# Questions and Answers on a Minibinder for a Bacterial Single-Stranded DNA-Binding Protein

The target is the single-stranded DNA-binding protein from Bacteria.

Target sequence: MARSSANITVKGNNVIDVELRYANSGTAMLRLRLAVERWKRNGEDWEKTQTSFVNCQLWGDLAEQTSTIVQKGMRCQVEGRLEERSWEDATTGDTRYAMQVVADDVFIPVEDIESMVRVQRGDKSQAKPQQSSAPAASAPAGDPFDEELDF

Starting binder sequence: GYDEYDEEELLEEIEEIIEFYMVMFMNYNENSGEDPDFLSKEQQIDIIQWVGDDLEFSEEQVEELIEKVKNSDDSDKTSFEKLRDRLLAVAQ

Backbone model:
């Protein structure tokens, strides 16, 4: 069966404090709220026309890793699925909507990084190539997608 | 004056925080194959604690909200709206 998705890339500045949370299930969660500013040229000046705010939810290892790096005010890019949730207000009967990005990845512009330490993964590459490939028939026919992409 | 605008913007921010955590669990439940309209008591307690931390509820306020969740009827399909209204009432 074909599956639908709305994939989105959002680049902006995180405007909230970064607070790592743990659900009772033990799963980590992190909220980001990205401010996306748009500008237009007006003669020789620039004029801000709109600021949009995009709420992002991060789960699991991504939440934990992001919480150690991203802070309030930092520019970042979030990639993931845009999901809309709606419900009815029980009092008024009006339909309310919320849109959130379920993040798959977070990127930091390299120009904003002065230094970093790479994550160590396993032994030296001479002993074992860490991820040079699943040497599998690397063109796996349709099942070979990482299960992490199925959130 | 300007106080009126500040109050309306503050209320919208409060609503956004409350709704964010609730919608997040609705999405989590749907992606797990569960009914998104049912927040478990454990999820409701998580939401109360996180909203209370973000909005600086007192320890007593958080405990009272948690007690209401523990004493509620689990079969109530309006758990989303009840939790939202309780959190909003405390935040105002």
């Amino acid at each position: 069966m074909a599956r639908s998705s709305a994939n989105i890339t959002v680049k902006g500045n995180n405007v909230i404090d970064v607070e790592l949370r743990y659900a009772n299930s033990g799963t980590a969660m992190l909220r980001l709220r990205l401010a996306v500013e748009r500008w237009k040229r007006n003669g020789e000046d620039w004029e801000k026309t709109q600021t949009s705010f995009v709420n992002c939810q991060l789960w699991g290892d991504l939440a934990e890793q992001t919480s150690t790096i991203v802070q309030k005010g930092m520019r970042c890019q979030v990639e993931g699925r845009l999901e809309e949730r709606s419900w009815e207000d029980a009092t008024t009967g009006d339909t309310r909507y919320a849109m959130q990005v379920v993040a798959d990845d977070v990127f930091i512009p390299v120009e904003d990084i002065e230094s970093m330490v790479r994550v160590q993964r396993g032994d030296k590459s001479q002993a074992k190539p860490q991820q040079s490939s699943a040497p599998a028939a690397s063109a796996p026919a349709g099942d070979p997608f990482d299960e992490e992409l199925d959130f | 004056g300007y106080d009126e605008y500040d109050e309306e913007e503050l209320l919208e921010e409060i609503e956004e925080i409350i709704e964010f955590y609730m919608v997040m669990f609705m999405n989590y439940n749907e992606n797990s194959g569960e009914d998104p309209d049912f927040l478990s008591k454990e999820q409701q307690i998580d939401i109360i604690q996180w909203v209370g931390d973000d909005l600086e509820f007192s320890e007593e306020q958080v405990e009272e909200l948690i007690e209401k969740v523990k004493n509620s009827d689990d079969s109530d399909k309006t758990s989303f709206e009840k939790l939202r209204d309780r959190l909003l009432a405390v935040a105002q």

Every structure and every binding effect described here is a computational prediction, not a laboratory measurement.

## 1. D46Q

Is it true that D46Q, an edit on the binder's second helix, would leave binding to the target unaffected?

Prediction: Yes, essentially unaffected, so the incumbent stays as it is. Binder Asp46 touches target Ala23 and Asn24 and hydrogen-bonds to Asn24, both its side chain and its backbone. Gln46 still touches both residues and keeps a hydrogen bond to Asn24, while its other one moves to the backbone of target Tyr22. Gln is also polar and can hydrogen-bond, which probably explains why losing the charge costs so little.

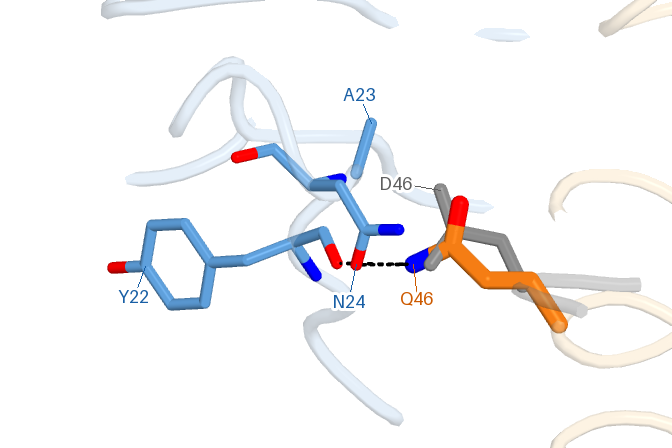
Close-up of D46Q, with the old side chain in gray, the new one in orange, and target residues Tyr22, Ala23 and Asn24 in blue. The close-ups each come from a single predicted structure, whose polar contacts are dashed; the text goes by what most predictions agree on, which may be fewer bonds.

## 2. F20H

Would it be possible for you to tell me how binding shifts, if at all, with the F20H variant, edited in the middle of the binder's first helix?

Prediction: It doesn't shift appreciably, and the incumbent stands. Binder Phe20 lies against target Arg31, Asn55, Cys56, Gln57 and Gln100, and its backbone hydrogen-bonds to Gln100. His20 keeps that backbone bond and the contacts with Arg31 and Asn55, loses Cys56 and Gln57, and gains a hydrogen bond to Arg31. The new polar contact probably offsets the lost nonpolar surface.

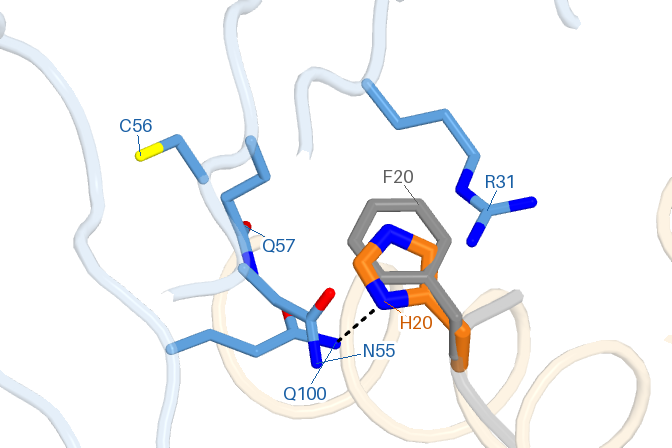
Close-up of F20H with target residues Arg31, Asn55, Cys56, Gln57 and Gln100.

## 3. E16A + E30M + E42D

Predict the direction in which E16A + E30M + E42D, two edits on helix 1 and one on helix 2, shifts affinity for the target.

Prediction: Downward; affinity likely drops, and the incumbent is kept. Binder Glu16 and Glu30 form salt bridges with target Arg33 and Arg85. Ala16 has no lasting contact, and Met30 has only a slight one with Arg85. Asp42 keeps what Glu42 had, including a backbone hydrogen bond to target Asn24. The loss of two negative charges facing arginines is the likelier cause, though the three edits were not tested apart.

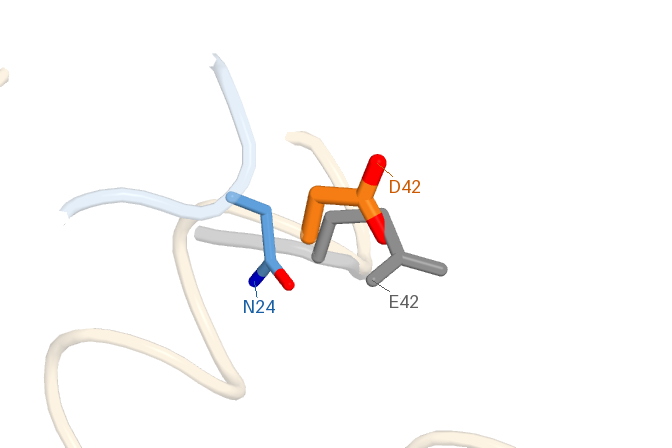
Close-up of E42D with target residue Asn24.

## 4. M24R + P36S

True or false: M24R + P36S, one edit on helix 1 and one in a loop, would boost the binder's affinity for the target.

Prediction: False; affinity goes down, and by a large margin, so neither edit is carried forward. Binder Met24 sits against target Met29, Gln57 and Trp59. Arg24 keeps the last two, loses Met29, and gains Val102 and a salt bridge with Glu83. Ser36 adds a hydrogen bond to target Arg85, where Pro36 had no steady contact. Elsewhere, binder Val23 loses Trp87 and Tyr28 loses Trp59. A bulky charged side chain probably suits this partly greasy spot poorly, but the pair's effects cannot be separated.

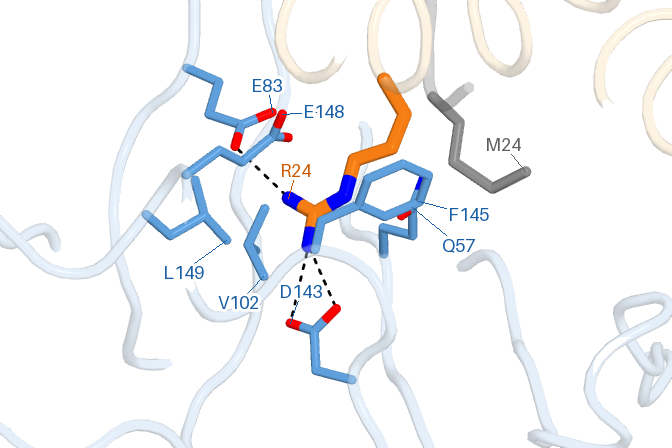
Close-up of M24R with target residues Gln57, Glu83, Val102, Asp143, Phe145, Glu148 and Leu149.

## 5. W50F

Does W50F, on the binder's second helix, weaken binding?

Prediction: No, binding looks unaffected, and the incumbent remains. Binder Trp50 covers target Arg21, Tyr22, Ala23 and Met29. The smaller Phe50 holds on to Arg21 and Met29 but gives up Tyr22 and Ala23. Nearby, binder Phe25 picks up Met29 as Tyr21 lets it go. Phe is still a large aromatic, which is probably enough here.

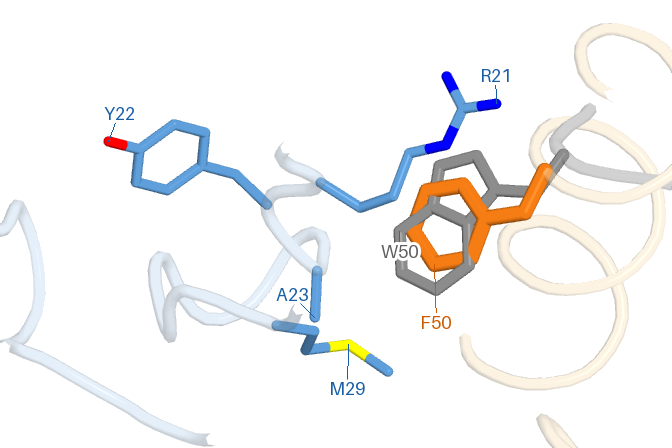
Close-up of W50F with target residues Arg21, Tyr22, Ala23 and Met29.

## 6. I17Q

Would I17Q, on the binder's first helix, be a gain or a loss for binding to the target?

Prediction: Neither one; the variant is expected to bind about as well as the incumbent, which stays. Binder Ile17 has only a marginal contact with target Arg31. Gln17 makes a hydrogen bond to that arginine, and binder Asn27 gains one to target Gln57. Ile17 gave little to the interface, so there was little to lose; why the added bonds bring no predicted benefit is not clear from the contacts.

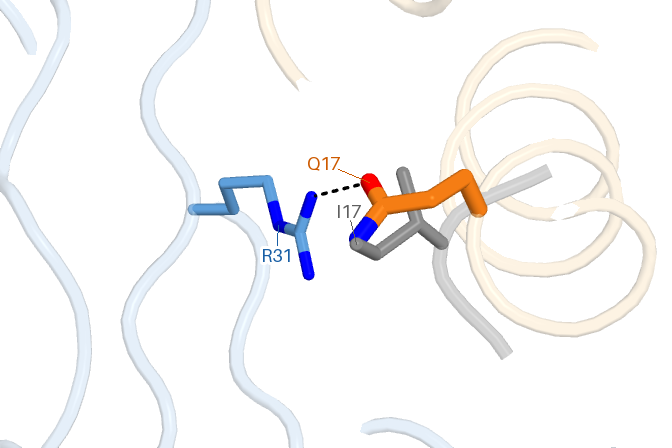
Close-up of I17Q with target residue Arg31.

## 7. E16K + E30Q + D53F

Is it true that E16K + E30Q + D53F, two edits on helix 1 and one on helix 2, would leave binding to the target unaffected?

Prediction: No, binding would drop, and drop far; the incumbent is unchanged. Binder Glu16, Glu30 and Asp53 form salt bridges with target Arg33, Arg85 and Arg21 respectively, although Asp53 also sits near the like-charged target Glu19. The modelled complex is too uncertain to say what the new side chains touch. All three edits remove negative charge facing arginines, and Lys16 even reverses it, which probably hurts. Their individual shares are unknown.

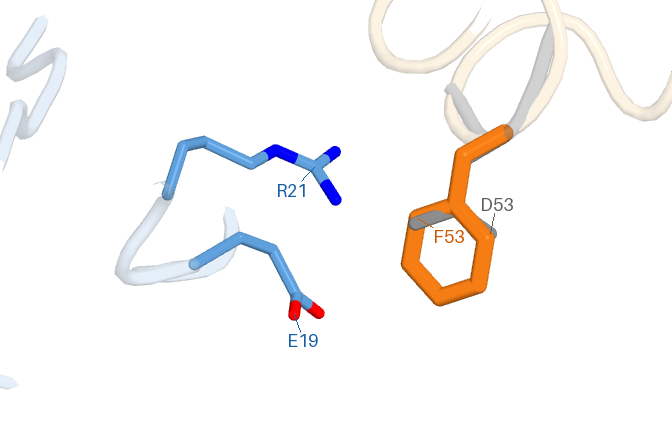
Close-up of D53F, the variant laid onto the earlier design's pose, with target residues Glu19 and Arg21.

## 8. E19Q + M24R + E81V

Would it be possible for you to tell me how binding shifts, if at all, with the E19Q + M24R + E81V variant, edited on helices 1 and 4?

Prediction: It shifts downward, by a large amount, and the incumbent holds. Binder Glu19 touches target Trp87 and forms a salt bridge with Arg96; Gln19 keeps only the first. Arg24 keeps Gln57 and Trp59 but loses Met29, this time without a salt bridge. Val81 swaps Glu81's contact with target Ala90 for a faint one with Asp89. The lost charge pairing at position 19 probably contributes, but the three edits came together.

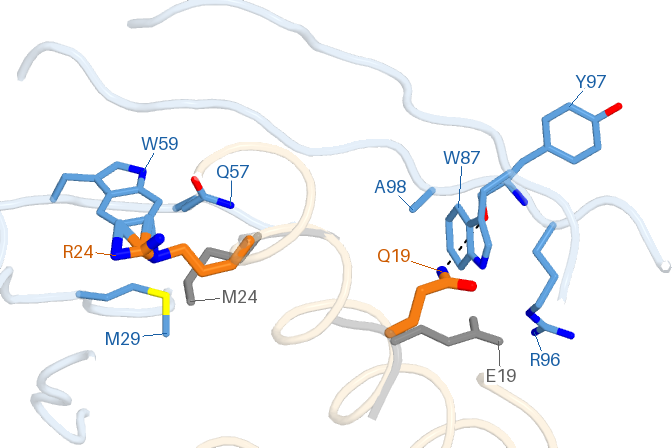
Close-up of M24R and E19Q with target residues Met29, Gln57, Trp59, Trp87, Arg96, Tyr97 and Ala98.

## 9. N27S

Predict the direction in which N27S, on the binder's first helix, shifts affinity for the target.

Prediction: Upward; affinity likely rises, and this variant becomes the new incumbent, carrying Ser27 forward. Binder Asn27 hydrogen-bonds to target Arg85. Ser27 gives that up and hydrogen-bonds to target Gln57 and Glu83 instead, while binder Glu15 gains a salt bridge with Arg96. As the only edit, N27S earns the predicted gain; a smaller polar side chain probably fits this polar patch better.

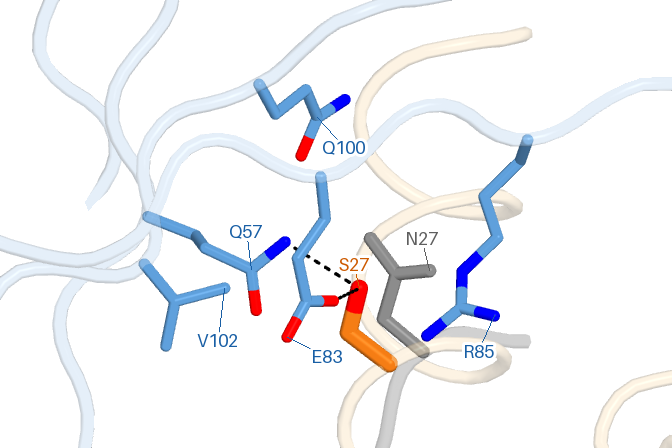
Close-up of N27S with target residues Gln57, Glu83, Arg85, Gln100 and Val102.

## 10. Y21F + Y28M + E81D

True or false: Y21F + Y28M + E81D, two edits on helix 1 and one on helix 4, would boost the binder's affinity for the target.

Prediction: False; affinity goes down sharply, and the incumbent with Ser27 stays. Yet the direct contacts largely survive. Phe21 still meets target Met29, as Tyr21 did, and Met28 still meets Trp59, as Tyr28 did. Asp81 keeps Ala90 and adds a hydrogen bond to its backbone. The one listed loss is between binder Phe25 and target Trp59. These contacts do not explain so large a drop, nor which edit causes it.

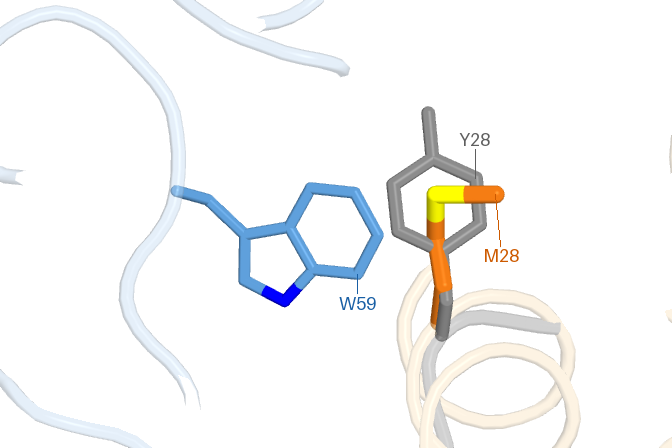
Close-up of Y28M, the old binder laid onto the new pose, with target residue Trp59.

## 11. E16D + N31D + E81G

Does E16D + N31D + E81G, two edits on helix 1 and one on helix 4, weaken binding?

Prediction: No, it strengthens it, and all three edits join Ser27 in the new incumbent. Binder Glu16 pairs with target Arg33 and hydrogen-bonds to Asn55; Asp16 does both and adds a salt bridge with Arg31. Asn31 has only weak contacts, whereas Asp31 forms a salt bridge with target Arg81, despite lying near the like-charged Glu83. Gly81 keeps only slight contacts around Ala90. The added charge pairing probably helps, but no single edit can take the credit.

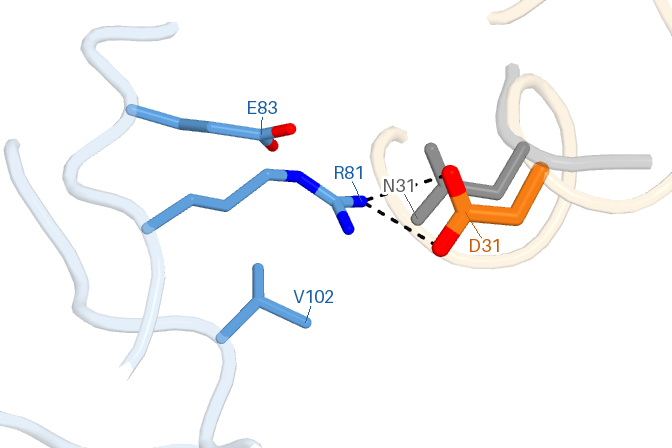
Close-up of N31D with target residues Arg81, Glu83 and Val102.

## 12. Y21Q + D46E + D54N

Would Y21Q + D46E + D54N, one edit on helix 1 and two on helix 2, be a gain or a loss for binding to the target?

Prediction: A loss, and a large one; the incumbent is retained. Gln21 drops binder Tyr21's contact with target Met29. Glu46 gives up Asp46's contacts with Ala23 and Asn24 for a salt bridge with Arg21, while Asn54 loses Asp54's salt bridge with that same arginine. The binder also shifts on the target, and Asp16 loses Arg31 and Asn55. Replacing an aromatic and a charged anchor probably hurts, with the shares unresolved.

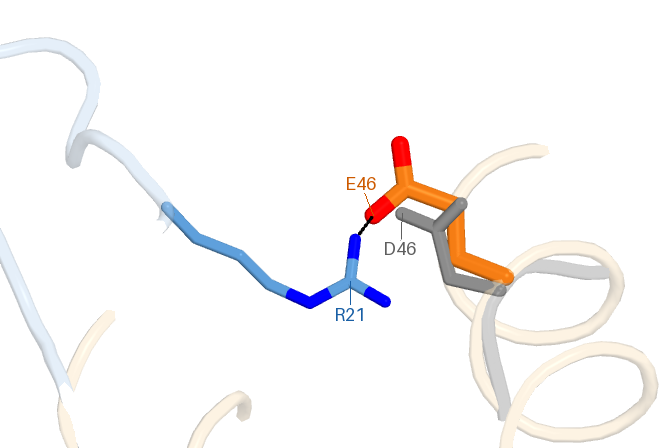
Close-up of D46E, the old binder laid onto the new pose, with target residue Arg21.

## 13. V23A + S27L

Is it true that V23A + S27L, both on the binder's first helix, would leave binding to the target unaffected?

Prediction: Yes, essentially unaffected, so the incumbent keeps Val23 and Ser27. Ala23 retains Val23's contact with target Arg85 but loses Trp87 and Gln100. Leu27 trades Ser27's hydrogen bonds to Gln57 and Glu83 for contacts with Glu83, Arg85 and Gln100. The larger Leu27 probably makes up for some of the surface lost at position 23, though the separate effects could be hidden in the total.

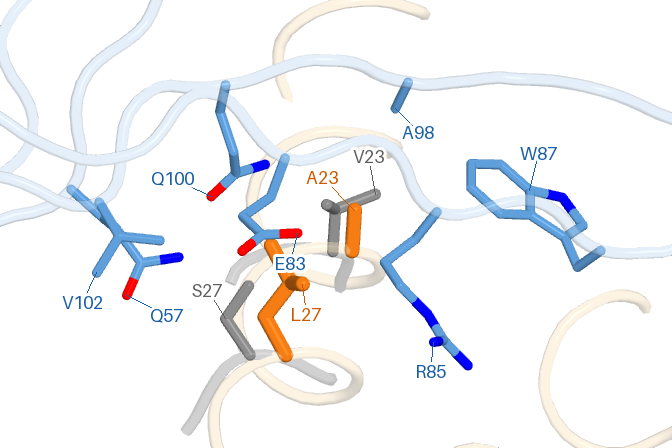
Close-up of S27L and V23A with target residues Gln57, Glu83, Arg85, Trp87, Ala98, Gln100 and Val102.

## 14. D54W

Would it be possible for you to tell me how binding shifts, if at all, with the D54W variant, edited on the binder's second helix?

Prediction: It shifts downward, and far; the incumbent stays. Binder Asp54 forms a salt bridge with target Arg21. With Trp54 the model settles on no reliable arrangement, so its new contacts cannot be read. The edit stands alone, so the predicted loss belongs to it. A bulky, uncharged side chain probably cannot replace the negative charge facing Arg21.

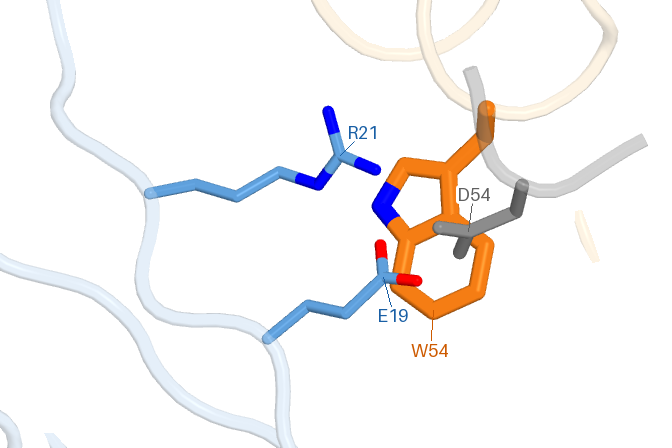
Close-up of D54W with target residues Glu19 and Arg21.

## 15. D16Q + M24H + D85T

Predict the direction in which D16Q + M24H + D85T, two edits on helix 1 and one on helix 4, shifts affinity for the target.

Prediction: Neither direction; affinity likely unchanged, and the incumbent remains. Gln16 loses Asp16's salt bridges with target Arg31 and Arg33 but hydrogen-bonds to Arg33 and Asn55. His24 keeps all of Met24's contacts, with Met29, Gln57 and Trp59, and adds hydrogen bonds to the last two. Thr85 loses Asp85's hydrogen bond to target Thr91. New polar contacts probably balance the lost charge pairing, but only the combined effect is known.

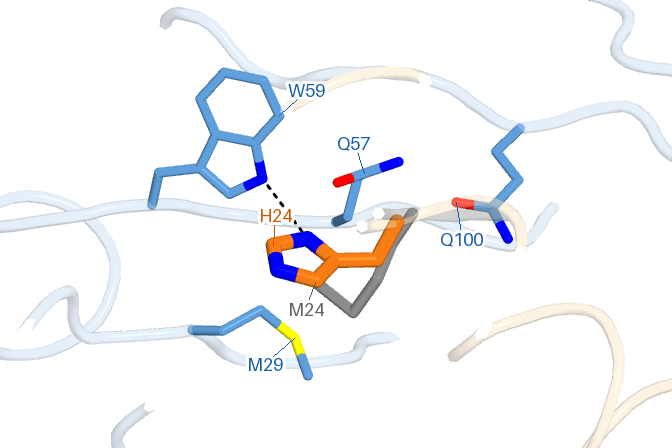
Close-up of M24H with target residues Met29, Gln57, Trp59 and Gln100.

## 16. F20L + D31E

True or false: F20L + D31E, both on the binder's first helix, would boost the binder's affinity for the target.

Prediction: False; affinity goes down, and the incumbent is kept. Leu20 retains Phe20's backbone hydrogen bond to target Gln100 and its contacts with Asn55 and Gln100, but loses Arg31, Cys56 and Gln57. Glu31 preserves Asp31's salt bridge with Arg81. Meanwhile, binder Asp16 loses its links to Arg31, Arg33 and Asn55. Leu's smaller, non-aromatic side chain probably covers less of the target, though D31E may share the blame.

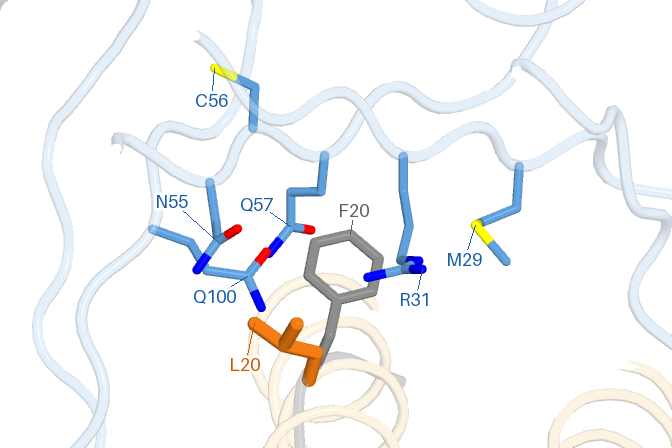
Close-up of F20L with target residues Met29, Arg31, Asn55, Cys56, Gln57 and Gln100.

## 17. D46N + S79F

Does D46N + S79F, one edit on helix 2 and one on helix 4, weaken binding?

Prediction: Yes, it does, by a wide margin, and the incumbent is unchanged. Asn46 abandons Asp46's contacts with target Ala23 and Asn24 and meets Trp87 instead, as the whole binder shifts. Neither Ser79 nor Phe79 has a steady target contact. Losing the polar hold on Asn24 probably matters, but a large new aromatic at position 79 came with it, so the cause stays open.

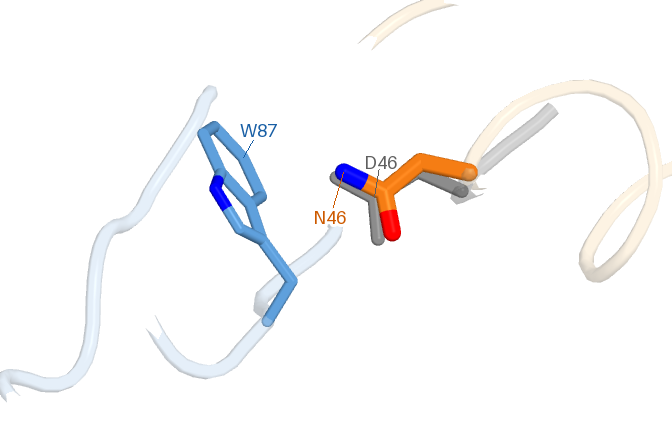
Close-up of D46N, the old binder laid onto the new pose, with target residue Trp87.

## 18. M24S + R84Y

Would M24S + R84Y, one edit on helix 1 and one on helix 4, be a gain or a loss for binding to the target?

Prediction: A gain, and both edits enter the incumbent. Ser24 gives up Met24's contacts with target Met29 and Trp59, keeps Gln57, and hydrogen-bonds to Gln100. Binder Arg84 lies against the like-charged target Arg96; Tyr84 touches both Arg96 and Trp87 and hydrogen-bonds to Arg96. Removing that charge clash while adding an aromatic probably helps, although the two edits were not separated.

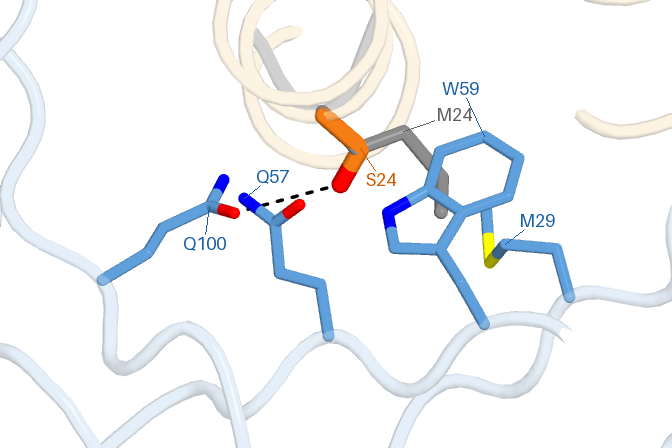
Close-up of M24S with target residues Met29, Gln57, Trp59 and Gln100.

## Which design stands at the end?

The final incumbent carries E16D + M24S + N27S + N31D + E81G + R84Y, and its binding is predicted to be far better than the starting design's.

Final binder sequence: GYDEYDEEELLEEIEDIIEFYMVSFMSYNEDSGEDPDFLSKEQQIDIIQWVGDDLEFSEEQVEELIEKVKNSDDSDKTSFGKLYDRLLAVAQ

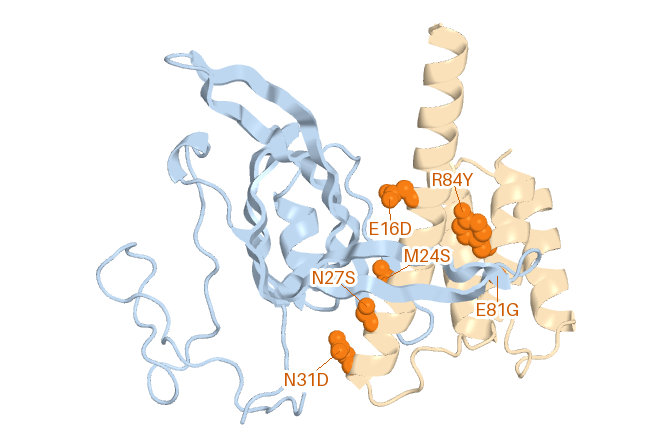
The whole final complex, with the target in pale blue, the binder in pale orange, and side chains that differ from the start as orange spheres.

## What does this target want from a binder?

The predictions favor negative charge facing the target's arginines. Asp54 opposite Arg21 has the clearest support, since D54W alone is predicted to be very costly. Asp16, Glu19, Glu30, Asp31 and Asp53 also form salt bridges, but their edits came in groups, and position 16 seems to tolerate Gln in one of them.

Position 46 wants a polar side chain that keeps its hold on target Asn24. Gln does so at no predicted cost; Glu and Asn lose it in variants that fare badly, each with other edits present.

Aromatic surface suits positions 20 and 50, though His20 and Phe50 are tolerated. Tyr21 and Tyr28 are best left alone, as the mixed variants that change them fall sharply. Tyr84, beside Trp87 and Arg96, looks promising but was tested only alongside M24S.

Small polar Ser27 has direct support from a single edit. Position 24 accepts Ser or His in mixed variants, while both variants with Arg there do far worse.

What to avoid, then, is losing or reversing negative charge near the arginines, placing positive charge beside Arg96, and putting a bulky charged side chain at position 24. Contacts alone remain an imperfect guide: some variants keep nearly all of theirs and are still predicted to bind much more weakly.